How can a small protein grip a surface where greasy side chains, charged groups and the backbone of a β-strand lie side by side? That is the chemical problem at this site on a phosphoesterase, and the candidate here is a 92-residue minibinder.

Target: MKWVIVSDNHRKRDILTDIVSVHDDADIFIHLGDSEFDYSDPELKPYIRVAGNCDYGHQFKSSTRIQMQHINAFVTHGHLYNVGRSRMKLAEVAAEANCNLAFYGHTHVKHIETVQGVVCINPGSIAQSRSEDTETYAVFTVEEENQMITYYNQNHEIVDKEIILL

Starting binder: QMTPEQQGAKRFIEDAVARAGGDDAAVDRAAEEAVRQFSIDSLLYALLWLERRAGDPDVLRRLRLFTKNATYYAQVRGVTEFVFPTPAALRQ

Computed backbone of the complex, before any changes:
Amino acid sequence: MKWVIVSDNHRKRDILTDIVSVHDDADIFIHLGDSEFDYSDPELKPYIRVAGNCDYGHQFKSSTRIQMQHINAFVTHGHLYNVGRSRMKLAEVAAEANCNLAFYGHTHVKHIETVQGVVCINPGSIAQSRSEDTETYAVFTVEEENQMITYYNQNHEIVDKEIILL
Amino acid sequence: QMTPEQQGAKRFIEDAVARAGGDDAAVDRAAEEAVRQFSIDSLLYALLWLERRAGDPDVLRRLRLFTKNATYYAQVRGVTEFVFPTPAALRQ
Repeated sequence: MKWVIVSDNHRKRDILTDIVSVHDDADIFIHLGDSEFDYSDPELKPYIRVAGNCDYGHQFKSSTRIQMQHINAFVTHGHLYNVGRSRMKLAEVAAEANCNLAFYGHTHVKHIETVQGVVCINPGSIAQSRSEDTETYAVFTVEEENQMITYYNQNHEIVDKEIILL
Repeated sequence: QMTPEQQGAKRFIEDAVARAGGDDAAVDRAAEEAVRQFSIDSLLYALLWLERRAGDPDVLRRLRLFTKNATYYAQVRGVTEFVFPTPAALRQ
């Protein structure tokens, strides 16, 4: 199982298409919002997407749920759940939706935190990091019983890895 | 064992991919029509069932394109839940 998670590209062109090309073996591509593209933009089409605070259009939904095997992921931008201060509300909503994972963006800071049994994962911003980390996106893999997040930079080079306990 | 809806979705996808050949716009139109006829759950089951059995790389590429287009059109129709079948469920 291989999922690609990208967020907060803020009008940056080509990178969403490049990621799909580099990871053409991925099962799912997810965009967590703040593309600032029209909903019908061809760069977004390969991605299951949600609305960020900078996205306009009725077709954007605020959240979605994705289930594959034992993974139940709540997918949202996070701006509705105060994720800049805490992941507590995000974890609560994800748990109510029977999710053990929550993917969020908005903060532009790559981060992994377990809150009340929900693993909350931010891929960072692929355009505008707000930390000492470079711009990133994340790849979530499950091989046998091993779950991992791998962070890539804009040049598709690995910059970090973390084992996920579910 | 496939349900009748899953079997119908499978036949629809097979026919559409065969007729499209290398025409990606035809795959896109077929995916839009498929989402109107079948649930996204039945489509995802049929698509993944066919992908596991695709021997031809060009057929596999078209099936993966169909999947991306179908999830897009499902989202346009307000779908907010995507359930991908397990490998065990695809063995029938």

All structures and outcomes below are computed, so each verdict reflects a modelled interface rather than an experiment. Substitutions are always in the binder, and each step is made on, and compared with, the best design so far.

What does K68F+T80W do to the starting design?

Prediction: It ranks far lower. Binder K68 lay against target F29 and P46, while T80 made backbone hydrogen bonds with target T64 and R65. The variant cannot be placed reliably, so crowding by either new ring is only a guess.

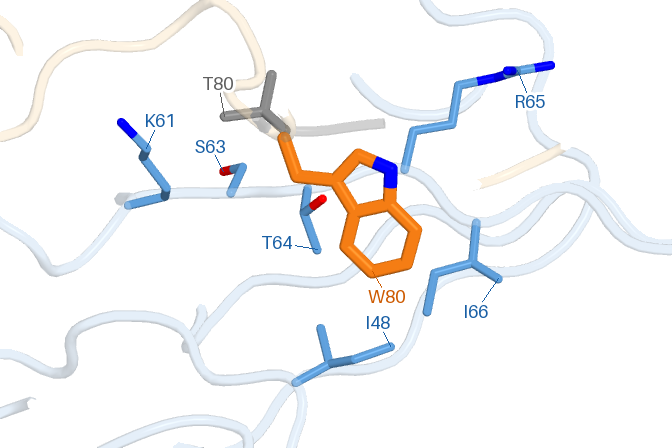
T80W near target K61, T64 and R65, with the old side chain gray, the new one orange and target residues blue. Dashes in these pictures mark polar contacts in a single prediction; the text follows the consensus of the predictions, so the two can differ.

How does R64G+F82K fare?

Prediction: Predicted affinity decreases sharply, and the binding geometry becomes uncertain. Binder R64 only grazed target D24, but F82 covered target I48 and paired with the target's strand. Lysine probably suits that greasy spot poorly, and glycine may also loosen helix 4.

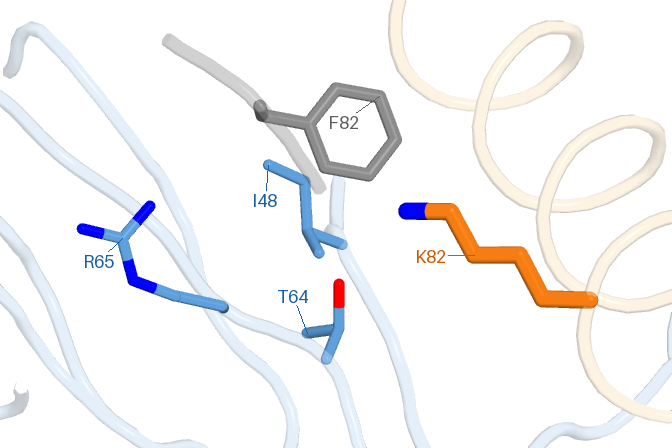
F82K overlaid on the earlier pose, beside target I48, T64 and R65.

What about Y72E+E81Y?

Prediction: The pair scores far below the start, with no dependable placement. It removes both the ring resting against target Y39, K45 and R49 and the salt bridge to target R65. Either loss could be responsible.

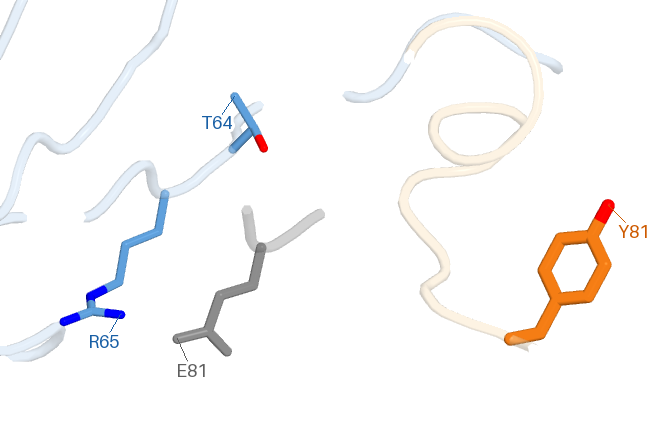
E81Y overlaid on the earlier pose, beside target T64 and R65.

What happens with R64Y alone?

Prediction: It is expected to hurt greatly. The arginine's faint contact with target D24 hardly explains this, and the variant yields no trustworthy complex. Positive charge may matter near that acidic loop.

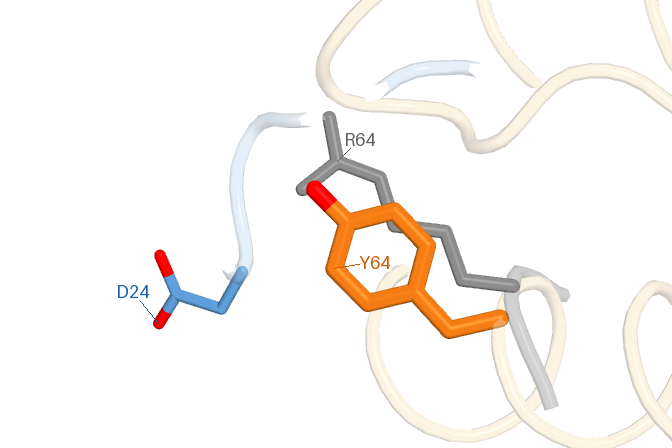
R64Y overlaid on the earlier pose, beside target D24.

Where does T71K+F82L rank?

Prediction: Far lower, again without a reliable binding mode. Binder T71 skimmed target I48 and F82 sat against it. Adding a charge or shrinking the nonpolar cover could each be costly there.

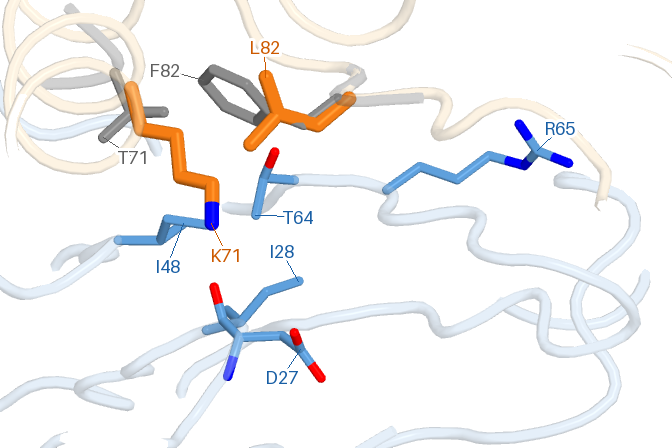
T71K and F82L near target D27, I28 and I48.

What is the effect of P87E, in helix 5?

Prediction: The variant is predicted to bind more tightly and becomes the best design so far. Proline and glutamate both merely brush target Q69, so the contacts do not explain the gain.

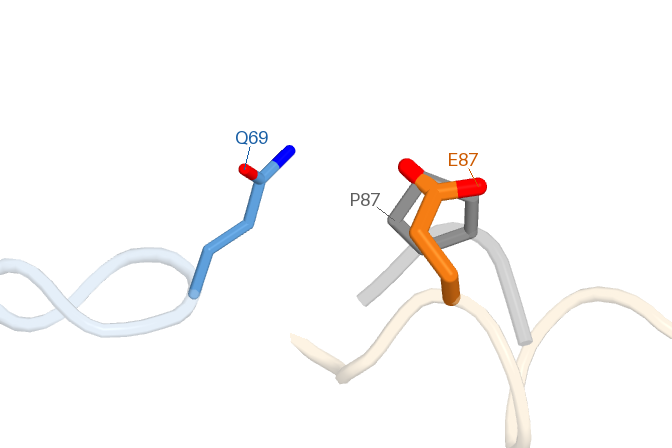
P87E beside target Q69.

How does T67K+T71I, in helix 4, compare?

Prediction: It ranks higher, and both substitutions are kept. Binder T67 had no steady partner, whereas K67 hydrogen-bonds to the backbone of target D27. I71 settles against target I48, which threonine only skimmed, a plausible hydrophobic match. Binder L48 and R52 also engage target D27, so the credit cannot be assigned to one contact.

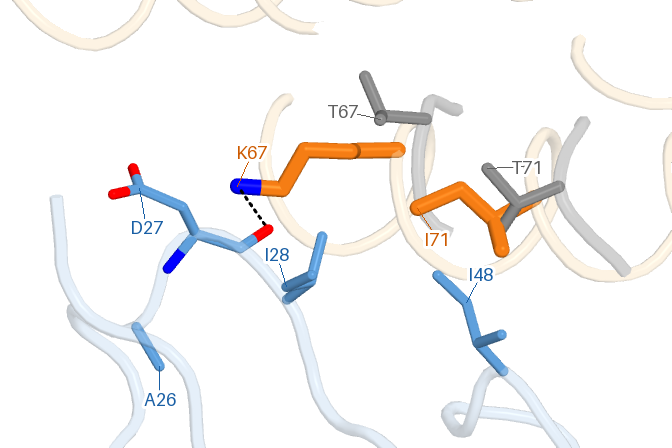
T67K and T71I near target A26, D27 and I48.

What follows from Q75I+T80S?

Prediction: Predicted affinity decreases greatly, and the pair is dropped. Isoleucine still meets target I48 but cannot make glutamine's hydrogen bonds to the backbone of target Y47 and R49. Serine preserves strand pairing but loses target K61, and binder L48 and R52 let go of target D27. Any of these losses may contribute.

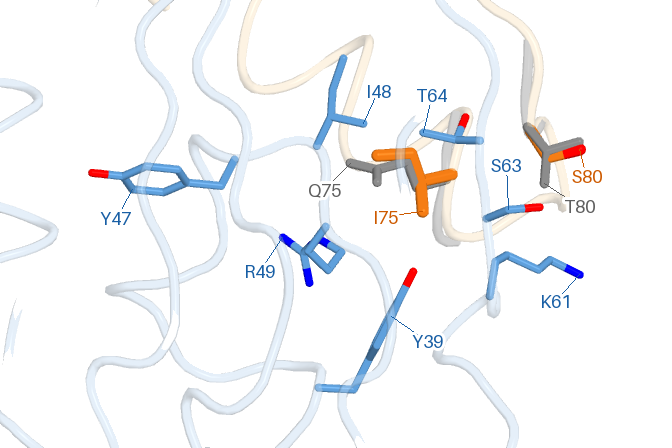
Q75I and T80S near target Y47, I48, R49 and K61.

And K68Y+F84L?

Prediction: This step scores above the best design so far and replaces it. Binder Y68 meets target V20, F29 and P46, as lysine did. On the binder's strand, L84 retains target M1, I28, I66 and M68 and adds target W3, suggesting that leucine fits this hydrophobic patch better. Binder K67 and N69 also gain hydrogen bonds, and neither substitution is tested alone.

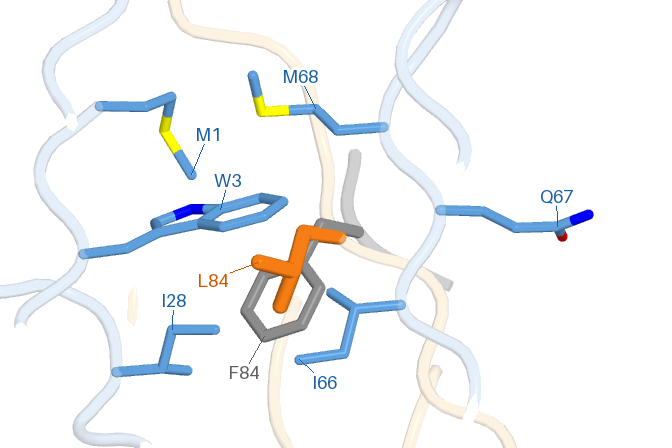
F84L among target M1, W3, I28, I66 and M68.

What does V76K+T86S do?

Prediction: The ranking is about the same, and neither is kept. Binder K76 engages target Y39 more closely than valine, without evident benefit. In the loop, S86 touches target Q69 as threonine did.

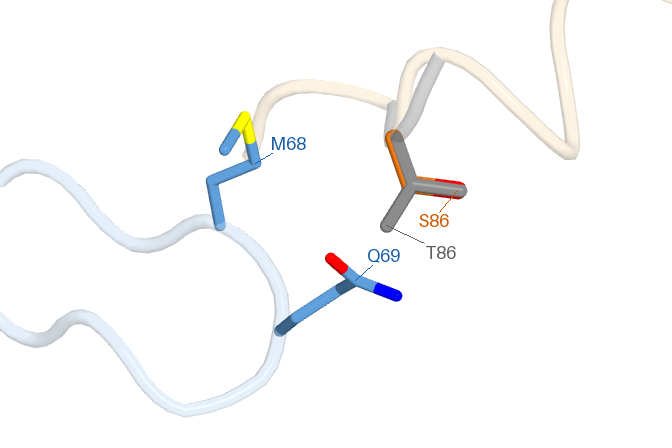
T86S beside target M68 and Q69.

How does L84F+L90K turn out?

Prediction: It is predicted to bind more weakly and is set aside. Phenylalanine loses leucine's contacts with target M1 and W3, consistent with a preference for leucine. However, position 90 also loses a glancing contact with target M1, and the salt bridge from binder R52 to target D27 disappears.

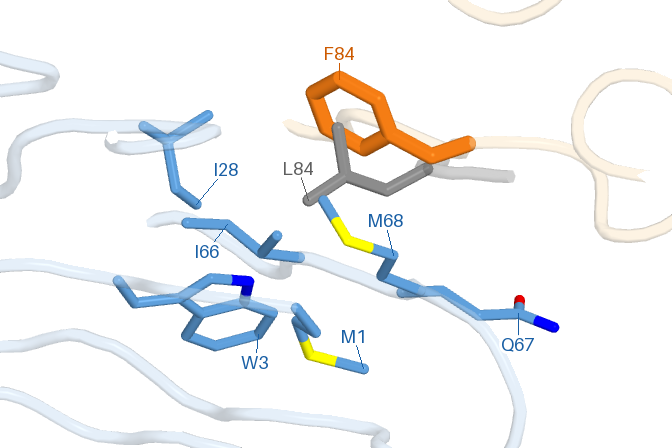
L84F among target M1, W3, I28, I66 and M68.

What comes of E14Q+K67R?

Prediction: Predicted affinity is essentially unchanged, so the best design so far stays. Binder position 14 has no steady target contact either way, and arginine repeats lysine's hydrogen bonds to the backbone of target A26 and D27.

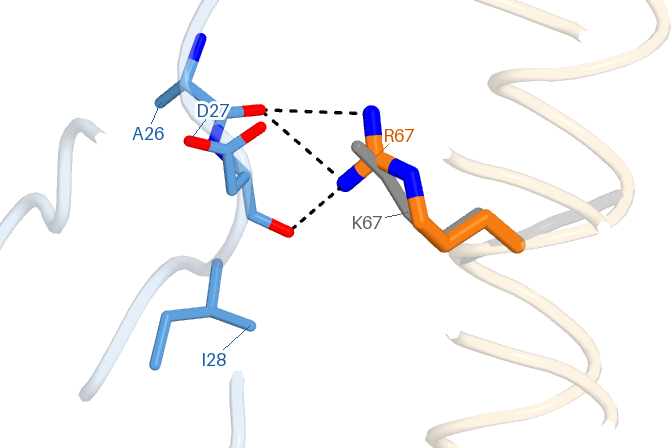
K67R beside target A26, D27 and I28.

Where does K67T+N69G land?

Prediction: It scores about level and is not adopted. Threonine gives up the bonds to target A26 and D27, and glycine the bond to target K45. These bonds appear dispensable, perhaps because water can replace them.

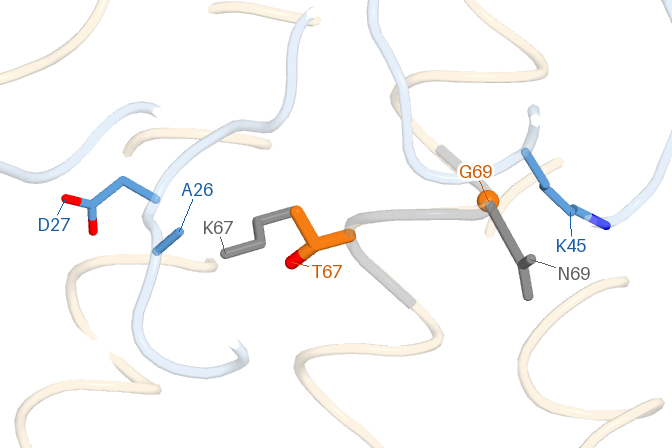
K67T and N69G near target A26, D27 and K45.

What about E81T+T86S?

Prediction: The pair is expected neither to help nor to hurt, and is left out. Binder S86 keeps contact with target Q69, while T81 gives up the salt bridge to target R65. That bridge seems optional, which casts suspicion on Y72E, or on the added tyrosine, in the earlier Y72E+E81Y step.

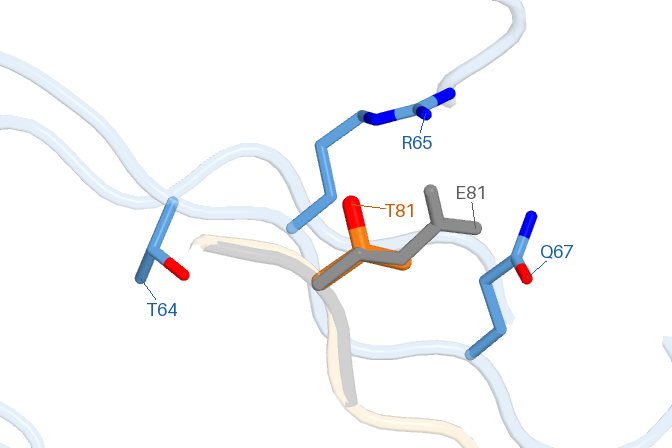
E81T beside target T64, R65 and Q67.

How does L48K+Y72M fare?

Prediction: It ranks lower and is discarded. Binder K48 forms a salt bridge with target D27, but binder R52 loses its own. Of tyrosine's partners, target Y39, S40 and K45, methionine keeps only K45, whose salt bridge with binder D28 also goes. The broad ring may matter, though its effect is not isolated.

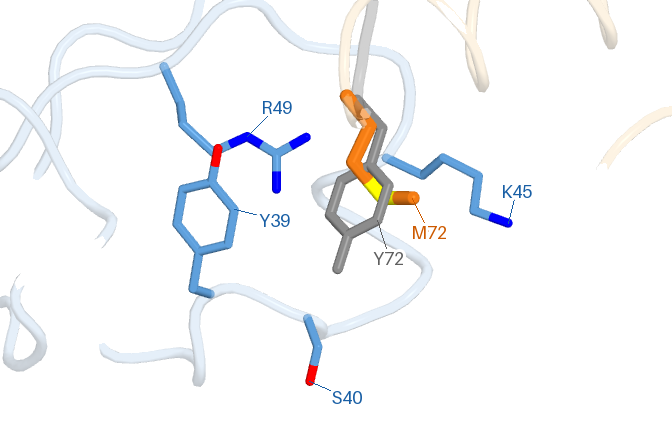
Y72M near target Y39, S40, K45 and R49.

What happens with E51I+K67R?

Prediction: It ranks about equal and is not carried forward. Neither residue at binder position 51 contacts the target steadily, and R67 still bonds to the backbone of target A26, though not D27.

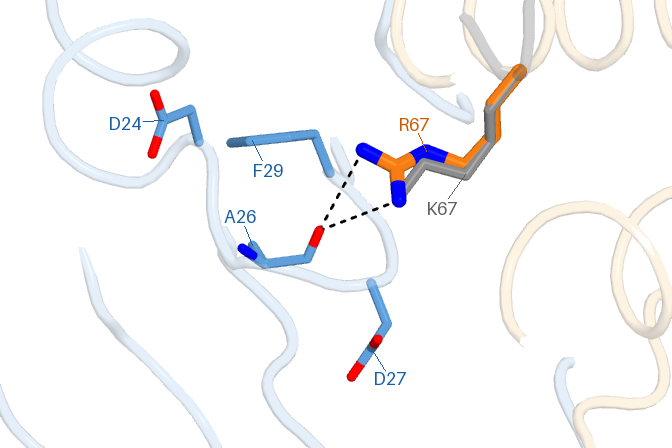
K67R near target D24, A26, D27 and F29.

What is the effect of Y68N+E87Y?

Prediction: Predicted affinity holds roughly steady, and the pair is not kept. Asparagine retains target P46 but loses target V20 and F29. Binder E87 bonded to the backbone of target M1 near the like-charged target D27, whereas Y87 reaches target M68, Q69, V142 and E143. A loss and a gain may cancel, or both may be small.

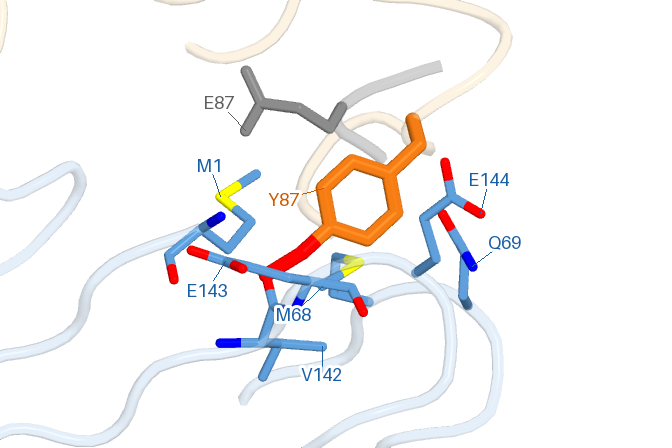
E87Y near target M1, M68, Q69, V142 and E143.

The best design overall carries T67K+K68Y+T71I+F84L+P87E. It ranks far above the start, and its interface is modelled with confidence.

Final binder: QMTPEQQGAKRFIEDAVARAGGDDAAVDRAAEEAVRQFSIDSLLYALLWLERRAGDPDVLRRLRLFKYNAIYYAQVRGVTEFVLPTEAALRQ

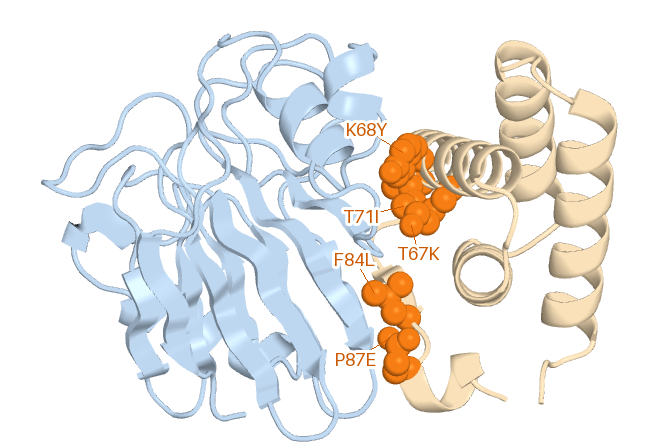
The whole complex, with the target pale blue, the binder pale orange and side chains that differ from the start as orange spheres.

What does this target want from a binder?

The predictions favor a short binder segment, positions 80 to 84, paired backbone to backbone with target R65 and Q67 and supported by helix 4. They favor nonpolar side chains over the greasy patches: binder F82 and I71 against target I48, and L84 among target M1, W3, I28, I66 and M68. Around these, they favor an aromatic Y72 beside target Y39, a Q75 that can hydrogen-bond to target backbone, and a compact T80. Most of this is inferred from paired substitutions; only the preferences for arginine over tyrosine at 64 and glutamate over proline at 87 are isolated.

Binder positions 67, 69, 76 and 86 look tolerant, and 81 accepts threonine, so an extra polar contact need not raise predicted affinity. The changes to avoid, by these rankings, are placing charge beside target I48, removing the rings at binder 72 or 82, putting bulky aromatics at 64 or 80, and stripping the amide from 75.